# Minibinder design against a VapC family toxin

The target was a VapC family toxin from a type II toxin-antitoxin system of Pseudomonadota. The site combined its N-terminal strand and neighboring strands with the adjoining loops and helix ends.

Target sequence: MRCLLDTHLLLRLLAAPERVPGSERERLQRGSVVFYSVASLREIALERSLGRLAFDPETVAGHAERGGFLRVGIEPRHVDQVARLPWQHRDPFDRLLVAQSIAEPLTLLTVDRQLGAYGSTVRVLAT

Starting 90-residue minibinder: NNEEELVRVKVKFKVGDEEYTVEGVEFTRSELEDREALERYAKESIISQLRKLGYEVDENTRVKVKLEAGDRVFYFKMKGDKATLEKVEN

A model of the two together, with the target as the first chain:
Amino acid sequence: MRCLLDTHLLLRLLAAPERVPGSERERLQRGSVVFYSVASLREIALERSLGRLAFDPETVAGHAERGGFLRVGIEPRHVDQVARLPWQHRDPFDRLLVAQSIAEPLTLLTVDRQLGAYGSTVRVLAT
Amino acid sequence: NNEEELVRVKVKFKVGDEEYTVEGVEFTRSELEDREALERYAKESIISQLRKLGYEVDENTRVKVKLEAGDRVFYFKMKGDKATLEKVEN
């Protein structure tokens, strides 16, 4: 399985992996190729500039890649795909992650139940 | 969208004199039947595994890869960040 992490899961896997269910963590470690997006790094950078997070985006990227996560950059085809998404969610970072999951394709992993409405490109993890 | 069946494969790869085996790697049936998708996923899987082992992946990286999917065996050669399917046996 080729999967894309949302920003929350990316940070959780790097900083607090025990908060991810053990079965999902094992599947990610053994059976999957795991990607993270530059869009998540931009979200982290924004939240840091607002004083809401202490994570440094460059440090997050380095840790993710040492952990075997692959990076997906933002391409014009991803941006075009955003315009085709139905109005179910207004967070621009989440919409871009969904668009990337459709265009690559990748399976977007999230704990946000609202994203499940985009269909089979999204997998909502149990809490 | 319809979810595709996942196939568990065994991935063997050799870097220099070291040989590694990773079991339970998941491919879709479509990926096993599409050469470009197969080469892409093989490359992605090997880069991920090399980084977990502490290797750097650069233009000098050379890896021989063997994917065992049921009774089929796929052979790849990876040079840098490009994987090429060389043959399929069964």
């Amino acid at each position: 399985m080729r999967c894309l992490l949302d920003t929350h899961l990316l940070l959780r896997l790097l900083a607090a992996p025990e908060r991810v269910p053990g079965s999902e963590r094992e599947r990610l470690q053994r059976g999957s190729v795991v990607f993270y997006s530059v869009a998540s790094l931009r979200e982290i950078a924004l939240e840091r500039s607002l004083g809401r997070l202490a994570f440094d985006p460059e440090t997050v990227a380095g840790h993710a890649e040492r952990g075997g996560f692959l990076r997906v950059g933002i391409e014009p085809r991803h941006v075009d795909q955003v315009a085709r998404l139905p109005w179910q969610h207004r967070d621009p970072f989440d919409r871009l992650l969904v668009a990337q999951s459709i265009a690559e394709p990748l399976t977007l992993l999230t704990v946000d139940r609202q994203l499940g409405a985009y269909g089979s490109t999204v997998r909502v993890l149990a809490t | 969208n319809n979810e595709e069946e996942l196939v568990r494969v065994k991935v063997k790869f050799k870097v220099g004199d070291e040989e590694y085996t990773v079991e339970g790697v998941e491919f879709t049936r479509s990926e096993l039947e599409d050469r470009e998708a197969l080469e892409r996923y093989a490359k992605e899987s090997i880069i991920s595994q090399l980084r977990k082992l502490g290797y750097e992946v650069d233009e000098n990286t050379r890896v021989k890869v063997k994917l065992e999917a049921g009774d089929r065996v796929f052979y790849f050669k990876m040079k840098g960040d490009k994987a090429t399917l060389e043959k399929v046996e069964n």

All structures here were modeled, so every effect on binding is a prediction. Each candidate was made by editing the incumbent, the best binder up to that point.

## 1. G24A/E26L/Y41T

With G24A/E26L/Y41T in place, the binder was predicted to underperform the incumbent. On the binder's second strand, G24 had made little contact, while E26 paired its backbone with target M1 and G31 and formed a salt bridge with target R27. Y41, on the second helix, had hydrogen-bonded to target M1 and rested against R2 and V33. The candidate had no reliable placement, possibly because it removed both a charge and an aromatic ring.

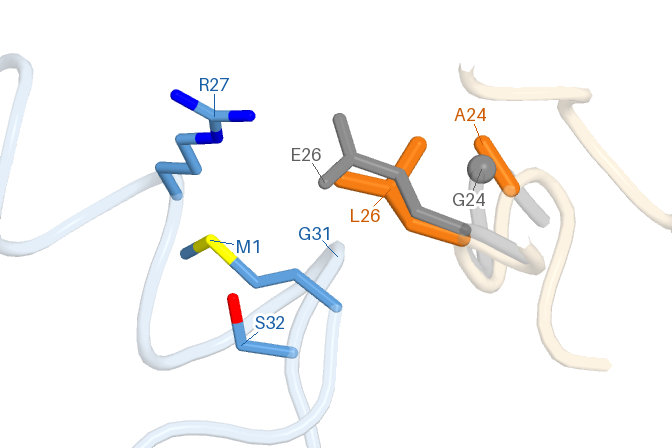
E26L and G24A overlaid on the earlier pose near target M1, R27 and G31, with old side chains gray, new ones orange and target residues blue. Throughout, dashed lines are the polar contacts of just the one model drawn; some don't hold up in repeat predictions, and the text doesn't count them.

## 2. L6F/E44T

Set against the incumbent, L6F/E44T was inferior in predicted binding. L6, on the first strand, had only grazed target R27. E44, on the second helix, had formed a salt bridge with target R2 and lain against F35 and L70. No dependable complex emerged; threonine may have been too short to cover that patch.

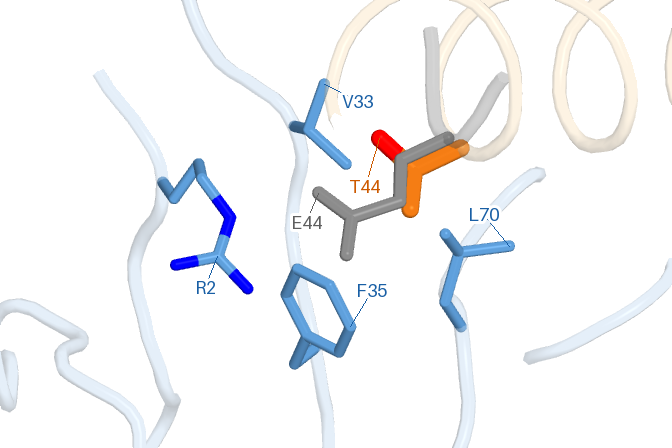
E44T overlaid on the earlier pose near target R2, F35 and L70.

## 3. V25F/E26Q/E31M

On this prediction, V25F/E26Q/E31M weakened binding. Binder V25 and E31, the latter on the first helix, had been marginal contacts. Glutamine kept the length of E26 without the charge that paired with target R27, but with the pose unresolved, no single edit could be blamed.

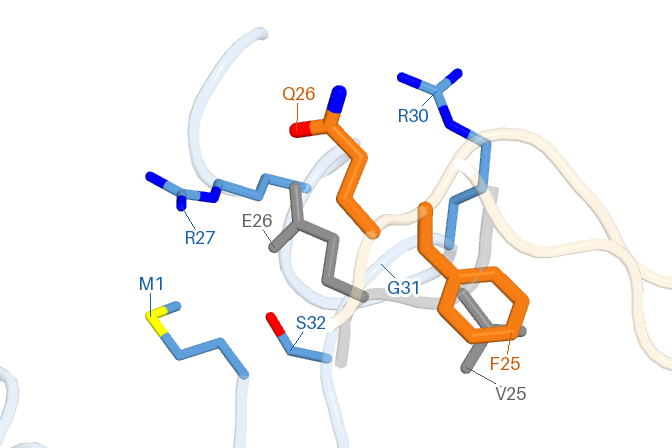
E26Q and V25F overlaid on the earlier pose near target M1, R27 and G31.

## 4. E31I/R40E

The E31I/R40E candidate was classed as reducing predicted affinity. Binder R40, on the second helix, had sat near the likewise positive target R2, which binder E31 had brushed. Reversing the charge at 40 might have relieved repulsion, yet the placement became uncertain. The contacts did not explain why.

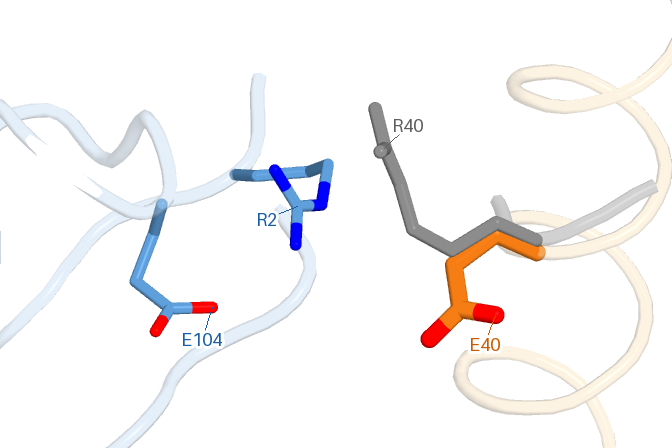
R40E overlaid on the earlier pose near target R2 and E104.

## 5. G24L/E26D

In the modeled complex, G24L/E26D bound less favorably than the incumbent and had no trustworthy pose. Aspartate kept the charge of E26 but shortened its reach toward target R27, while leucine added bulk beside target R30 and G31. Either could have disturbed the strand pairing.

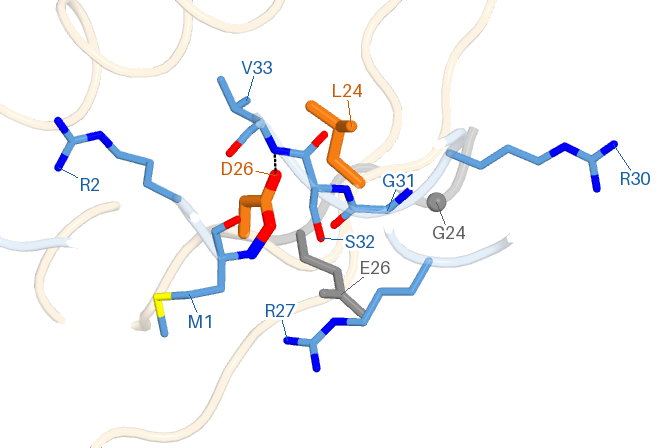
E26D and G24L near target M1, R27, R30 and G31.

## 6. E4N/S45A

With E4N/S45A in place, the binder was predicted to outbind the incumbent, and both edits were carried forward. Loop position 4 had no lasting contact before or after, and position 45 still only skimmed target V33. Binder E26 exchanged its backbone pairing with target M1 and G31 for a different hydrogen bond to the M1 backbone. Alanine may have steadied the second helix, but the contacts offered no clear cause.

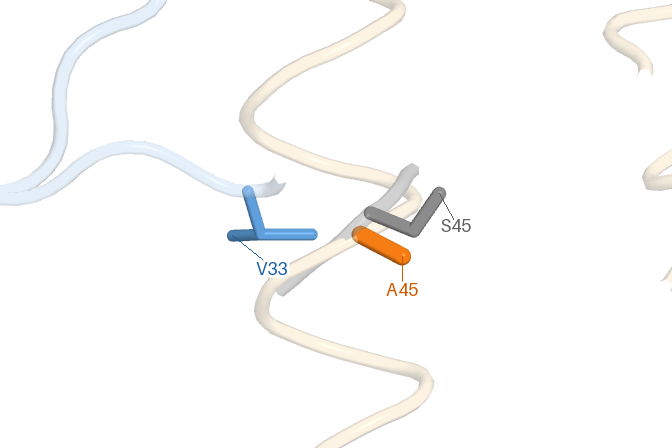
S45A beside target V33.

## 7. E26H/S48V/K52W

Compared with the new incumbent, E26H/S48V/K52W was far inferior in predicted binding. Binder E26, S48 and K52 had hydrogen-bonded to the target backbone at M1, G68 and Q29, respectively. Valine lacks serine's hydroxyl, and tryptophan lacks lysine's flexible, charged tip, which may explain why no convincing pose remained.

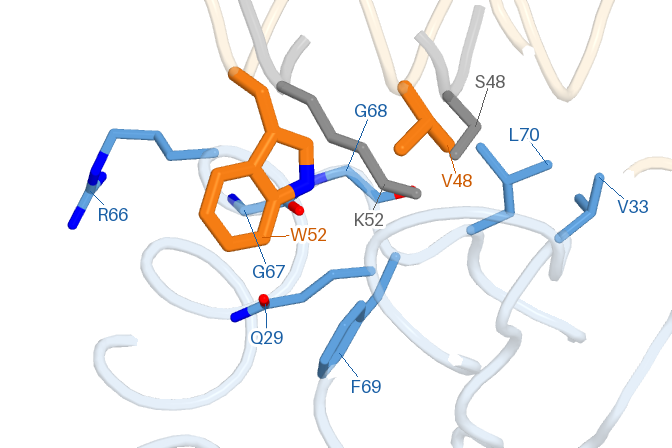
K52W and S48V overlaid on the earlier pose near target Q29, G68 and L70.

## 8. Y41M/K52S

By prediction, Y41M/K52S made binding much weaker, leaving the placement in doubt. Binder Y41 had lain along target R2 and hydrogen-bonded to it. Methionine offered neither ring nor hydroxyl, and serine at 52 was probably too short to reach the backbone of target Q29.

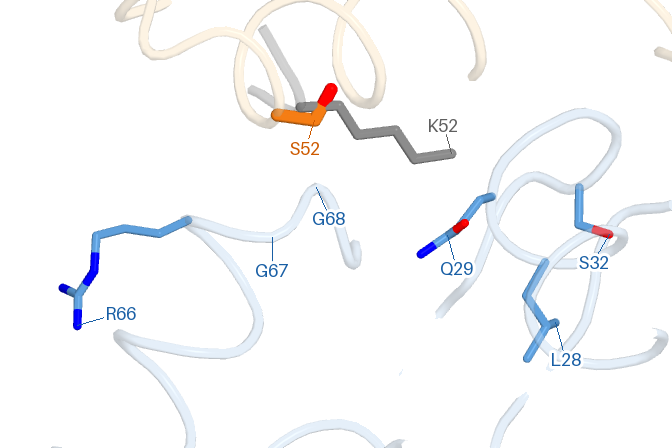
K52S near target L28, Q29 and G68.

## 9. E31L/I47Y/S48R

E31L/I47Y/S48R was classed as strongly reducing predicted affinity. Binder I47 and S48 had both rested on target L70, while binder E31 was peripheral. No reliable complex formed, perhaps because two larger side chains crowded the second helix where serine had approached the backbone of target G68.

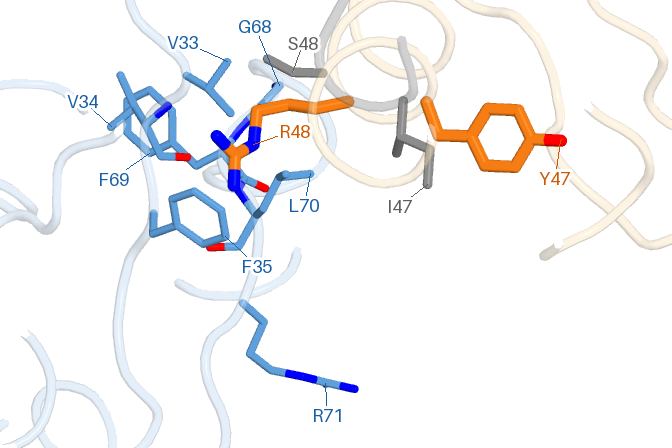
S48R and I47Y overlaid on the earlier pose near target F35, G68 and L70.

## 10. E26F/S48W

In the model, E26F/S48W bound far less favorably than the incumbent. Bulky rings replaced two polar side chains that had hydrogen-bonded to the backbone of target M1 and G68. The unresolved pose was consistent with lost bonds, crowding or both.

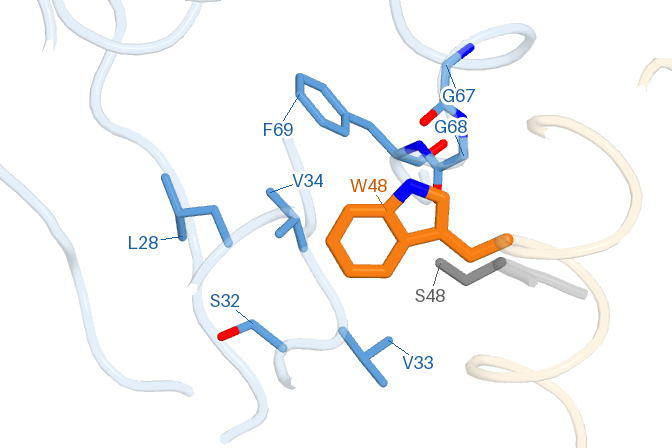
S48W overlaid on the earlier pose near target V33, G67 and G68.

## 11. E26L/A83L

With E26L/A83L in place, the binder was predicted to fall far short of the incumbent and could not be placed reliably. Binder A83, on the last strand, had no persistent target contact. That made the loss of E26's hydrogen bond to target M1 the likelier cause, although A83L could have affected the fold.

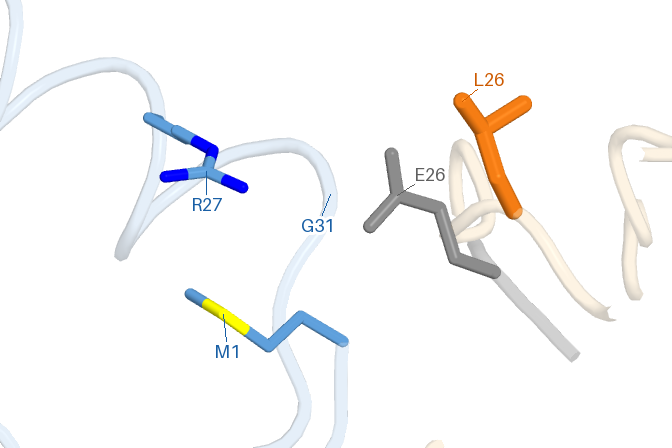
E26L overlaid on the earlier pose near target M1, R27 and G31.

## 12. E23F/E44Y

Against the incumbent, E23F/E44Y proved far inferior in computed binding, with no settled pose. Binder E23, on the second strand, had just reached target R30. Tyrosine at 44 gave up the salt bridge to target R2 and may have been too large for the space over F35 and L70.

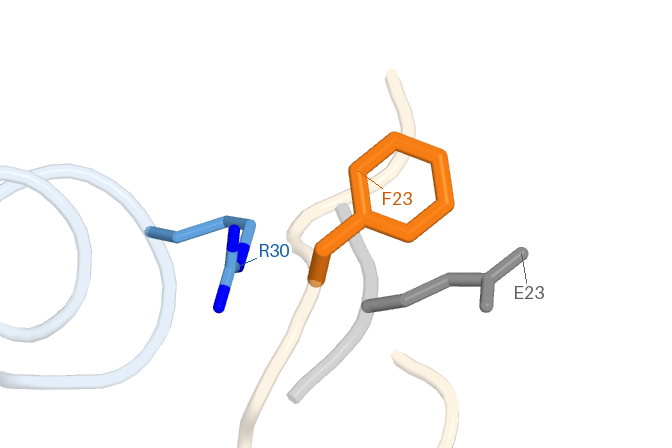
E23F overlaid on the earlier pose beside target R30.

## 13. E44L/E86V

On this prediction, E44L/E86V made binding much stronger, and the candidate became the incumbent. Binder L44 lost the salt bridge to target R2 but stayed against F35 and L70, while position 86 remained out of contact.

The pose shifted. Binder G24 and V25 paired backbones with target M1 and G31, respectively, and binder L6 settled against target R2. Binder E26 lost its bond to M1, and binder I47 left L70. Leucine probably suited the nonpolar patch better than a charged glutamate, with a fit that threonine and tyrosine may have lacked, though it was never tested without E86V.

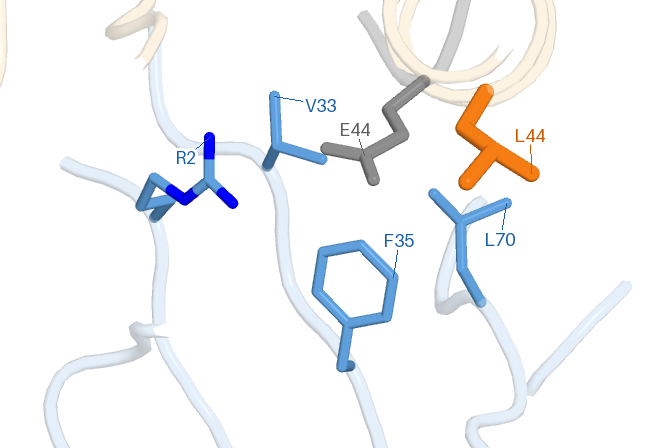
E44L near target R2, V33, F35 and L70.

## 14. A45F/K52L

A45F/K52L was classed as sharply reducing predicted affinity. Binder F45 made fuller contact with target V33, but L52 only grazed target Q29 and G67, whereas lysine had hydrogen-bonded to the backbone of L28 and S32. The new strand pairing and binder L6's contact with target R2 also disappeared. The added nonpolar contact apparently did not compensate.

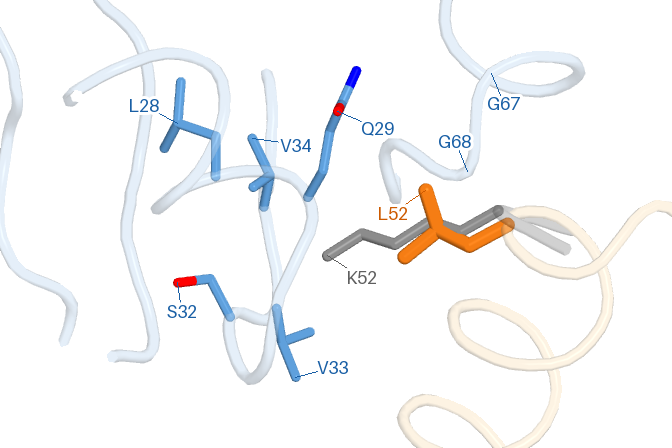
K52L near target L28, Q29, S32 and G67.

## 15. V22N/E31P/K52H

In the modeled complex, V22N/E31P/K52H bound much less favorably than the incumbent, and its position was uncertain. Binder V22 had been marginal, but binder E31 had by then formed a salt bridge with target R2. Proline removed that charge and may have distorted the first helix, while histidine probably could not reproduce K52's bonds to the target backbone.

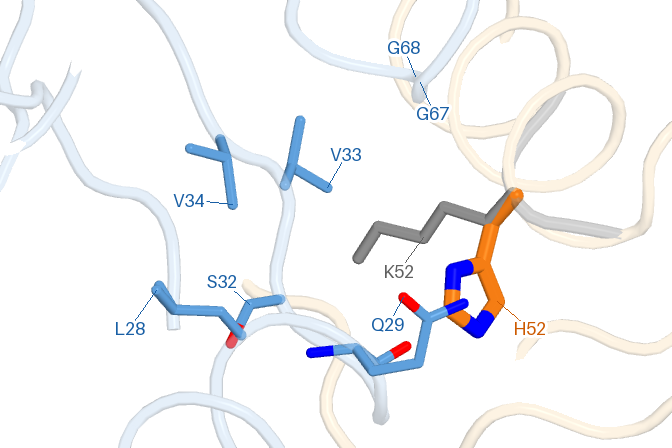
K52H overlaid on the earlier pose near target L28, Q29 and S32.

## 16. V11L/E68K/K79E

With V11L/E68K/K79E in place, the binder was predicted to outbind the incumbent, and the edits were kept. None of these binder strand positions held a lasting target contact before or after. An effect on the binder's own fold was possible, but the contacts did not account for the gain.

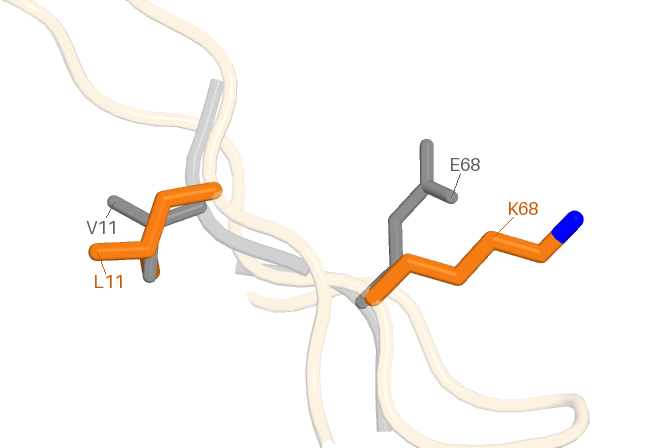
V11L and E68K, with no target residue close enough to draw.

## 17. T28I/E31I

Set against the incumbent, T28I/E31I was far inferior in predicted binding and lacked a credible pose. Binder T28, on the second strand, had rested on target P105. Isoleucine added bulk there, and at position 31 it removed the charge that paired with target R2.

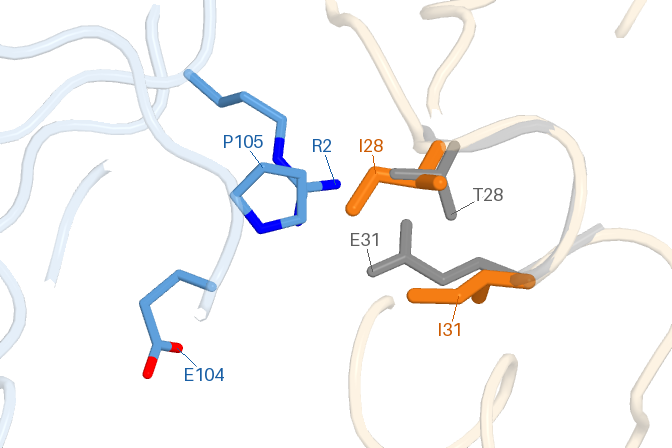
E31I and T28I overlaid on the earlier pose near target R2 and P105.

## 18. L6W/E31V

By prediction, L6W/E31V greatly weakened binding, and no dependable placement was found. Both binder positions had engaged target R2. Tryptophan may have crowded the arginine where leucine had fitted, and valine could not form a salt bridge.

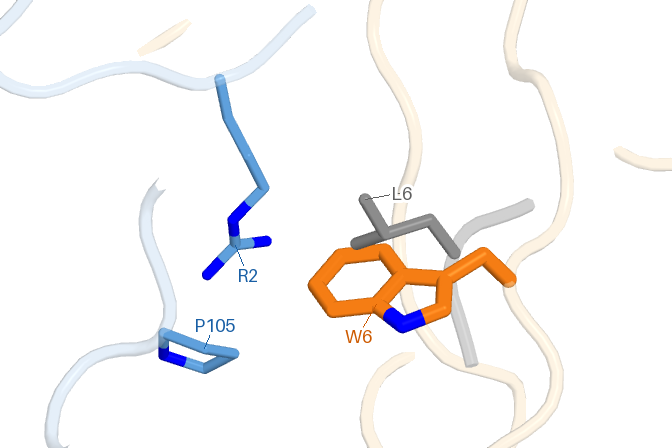
L6W overlaid on the earlier pose near target R2 and P105.

## The resulting design

Candidate 16 was the best overall, carrying E4N/V11L/E44L/S45A/E68K/K79E/E86V. It was predicted to bind far better than the starting design, with a confidently modeled interface.

Final sequence: NNENELVRVKLKFKVGDEEYTVEGVEFTRSELEDREALERYAKLAIISQLRKLGYEVDENTRVKVKLKAGDRVFYFKMEGDKATLVKVEN

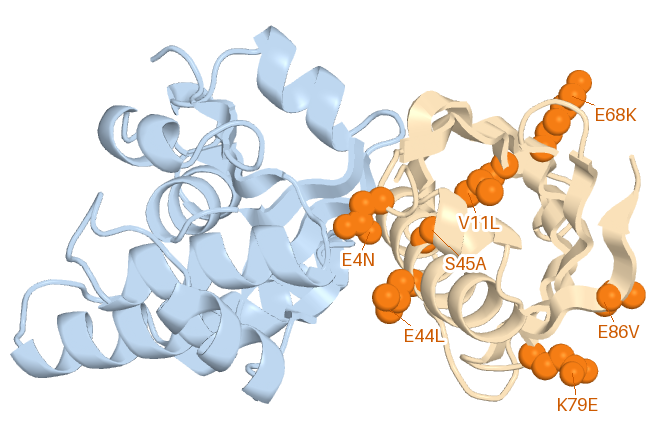
The final complex, with the target pale blue, the binder pale orange and side chains that differ from the start as orange spheres.

## What this target wants from a binder

The predictions favored a strand and a helix acting together. On the strand, binder G24 and V25 paired backbones with target M1 and G31, and E26 hydrogen-bonded to the backbone of target R2. The R2 side chain was met by an acid at binder position 31 and flanked by binder L6 and Y41. Binder N4 and T28 rested on target P105.

On the helix, the models favored a medium-sized nonpolar side chain, binder L44, over target F35 and L70, with small A45 beside it. Polar groups served the exposed target backbone: small S48 bonded to target G68, Q49 to target S32, and the long K52 to target L28 and S32.

The predictions argued against bulky replacements at binder positions 6, 45 and 48, threonine or tyrosine at 44, and replacing E26, E31, Y41 or K52. Because every candidate combined edits, these preferences remained inferences about individual positions.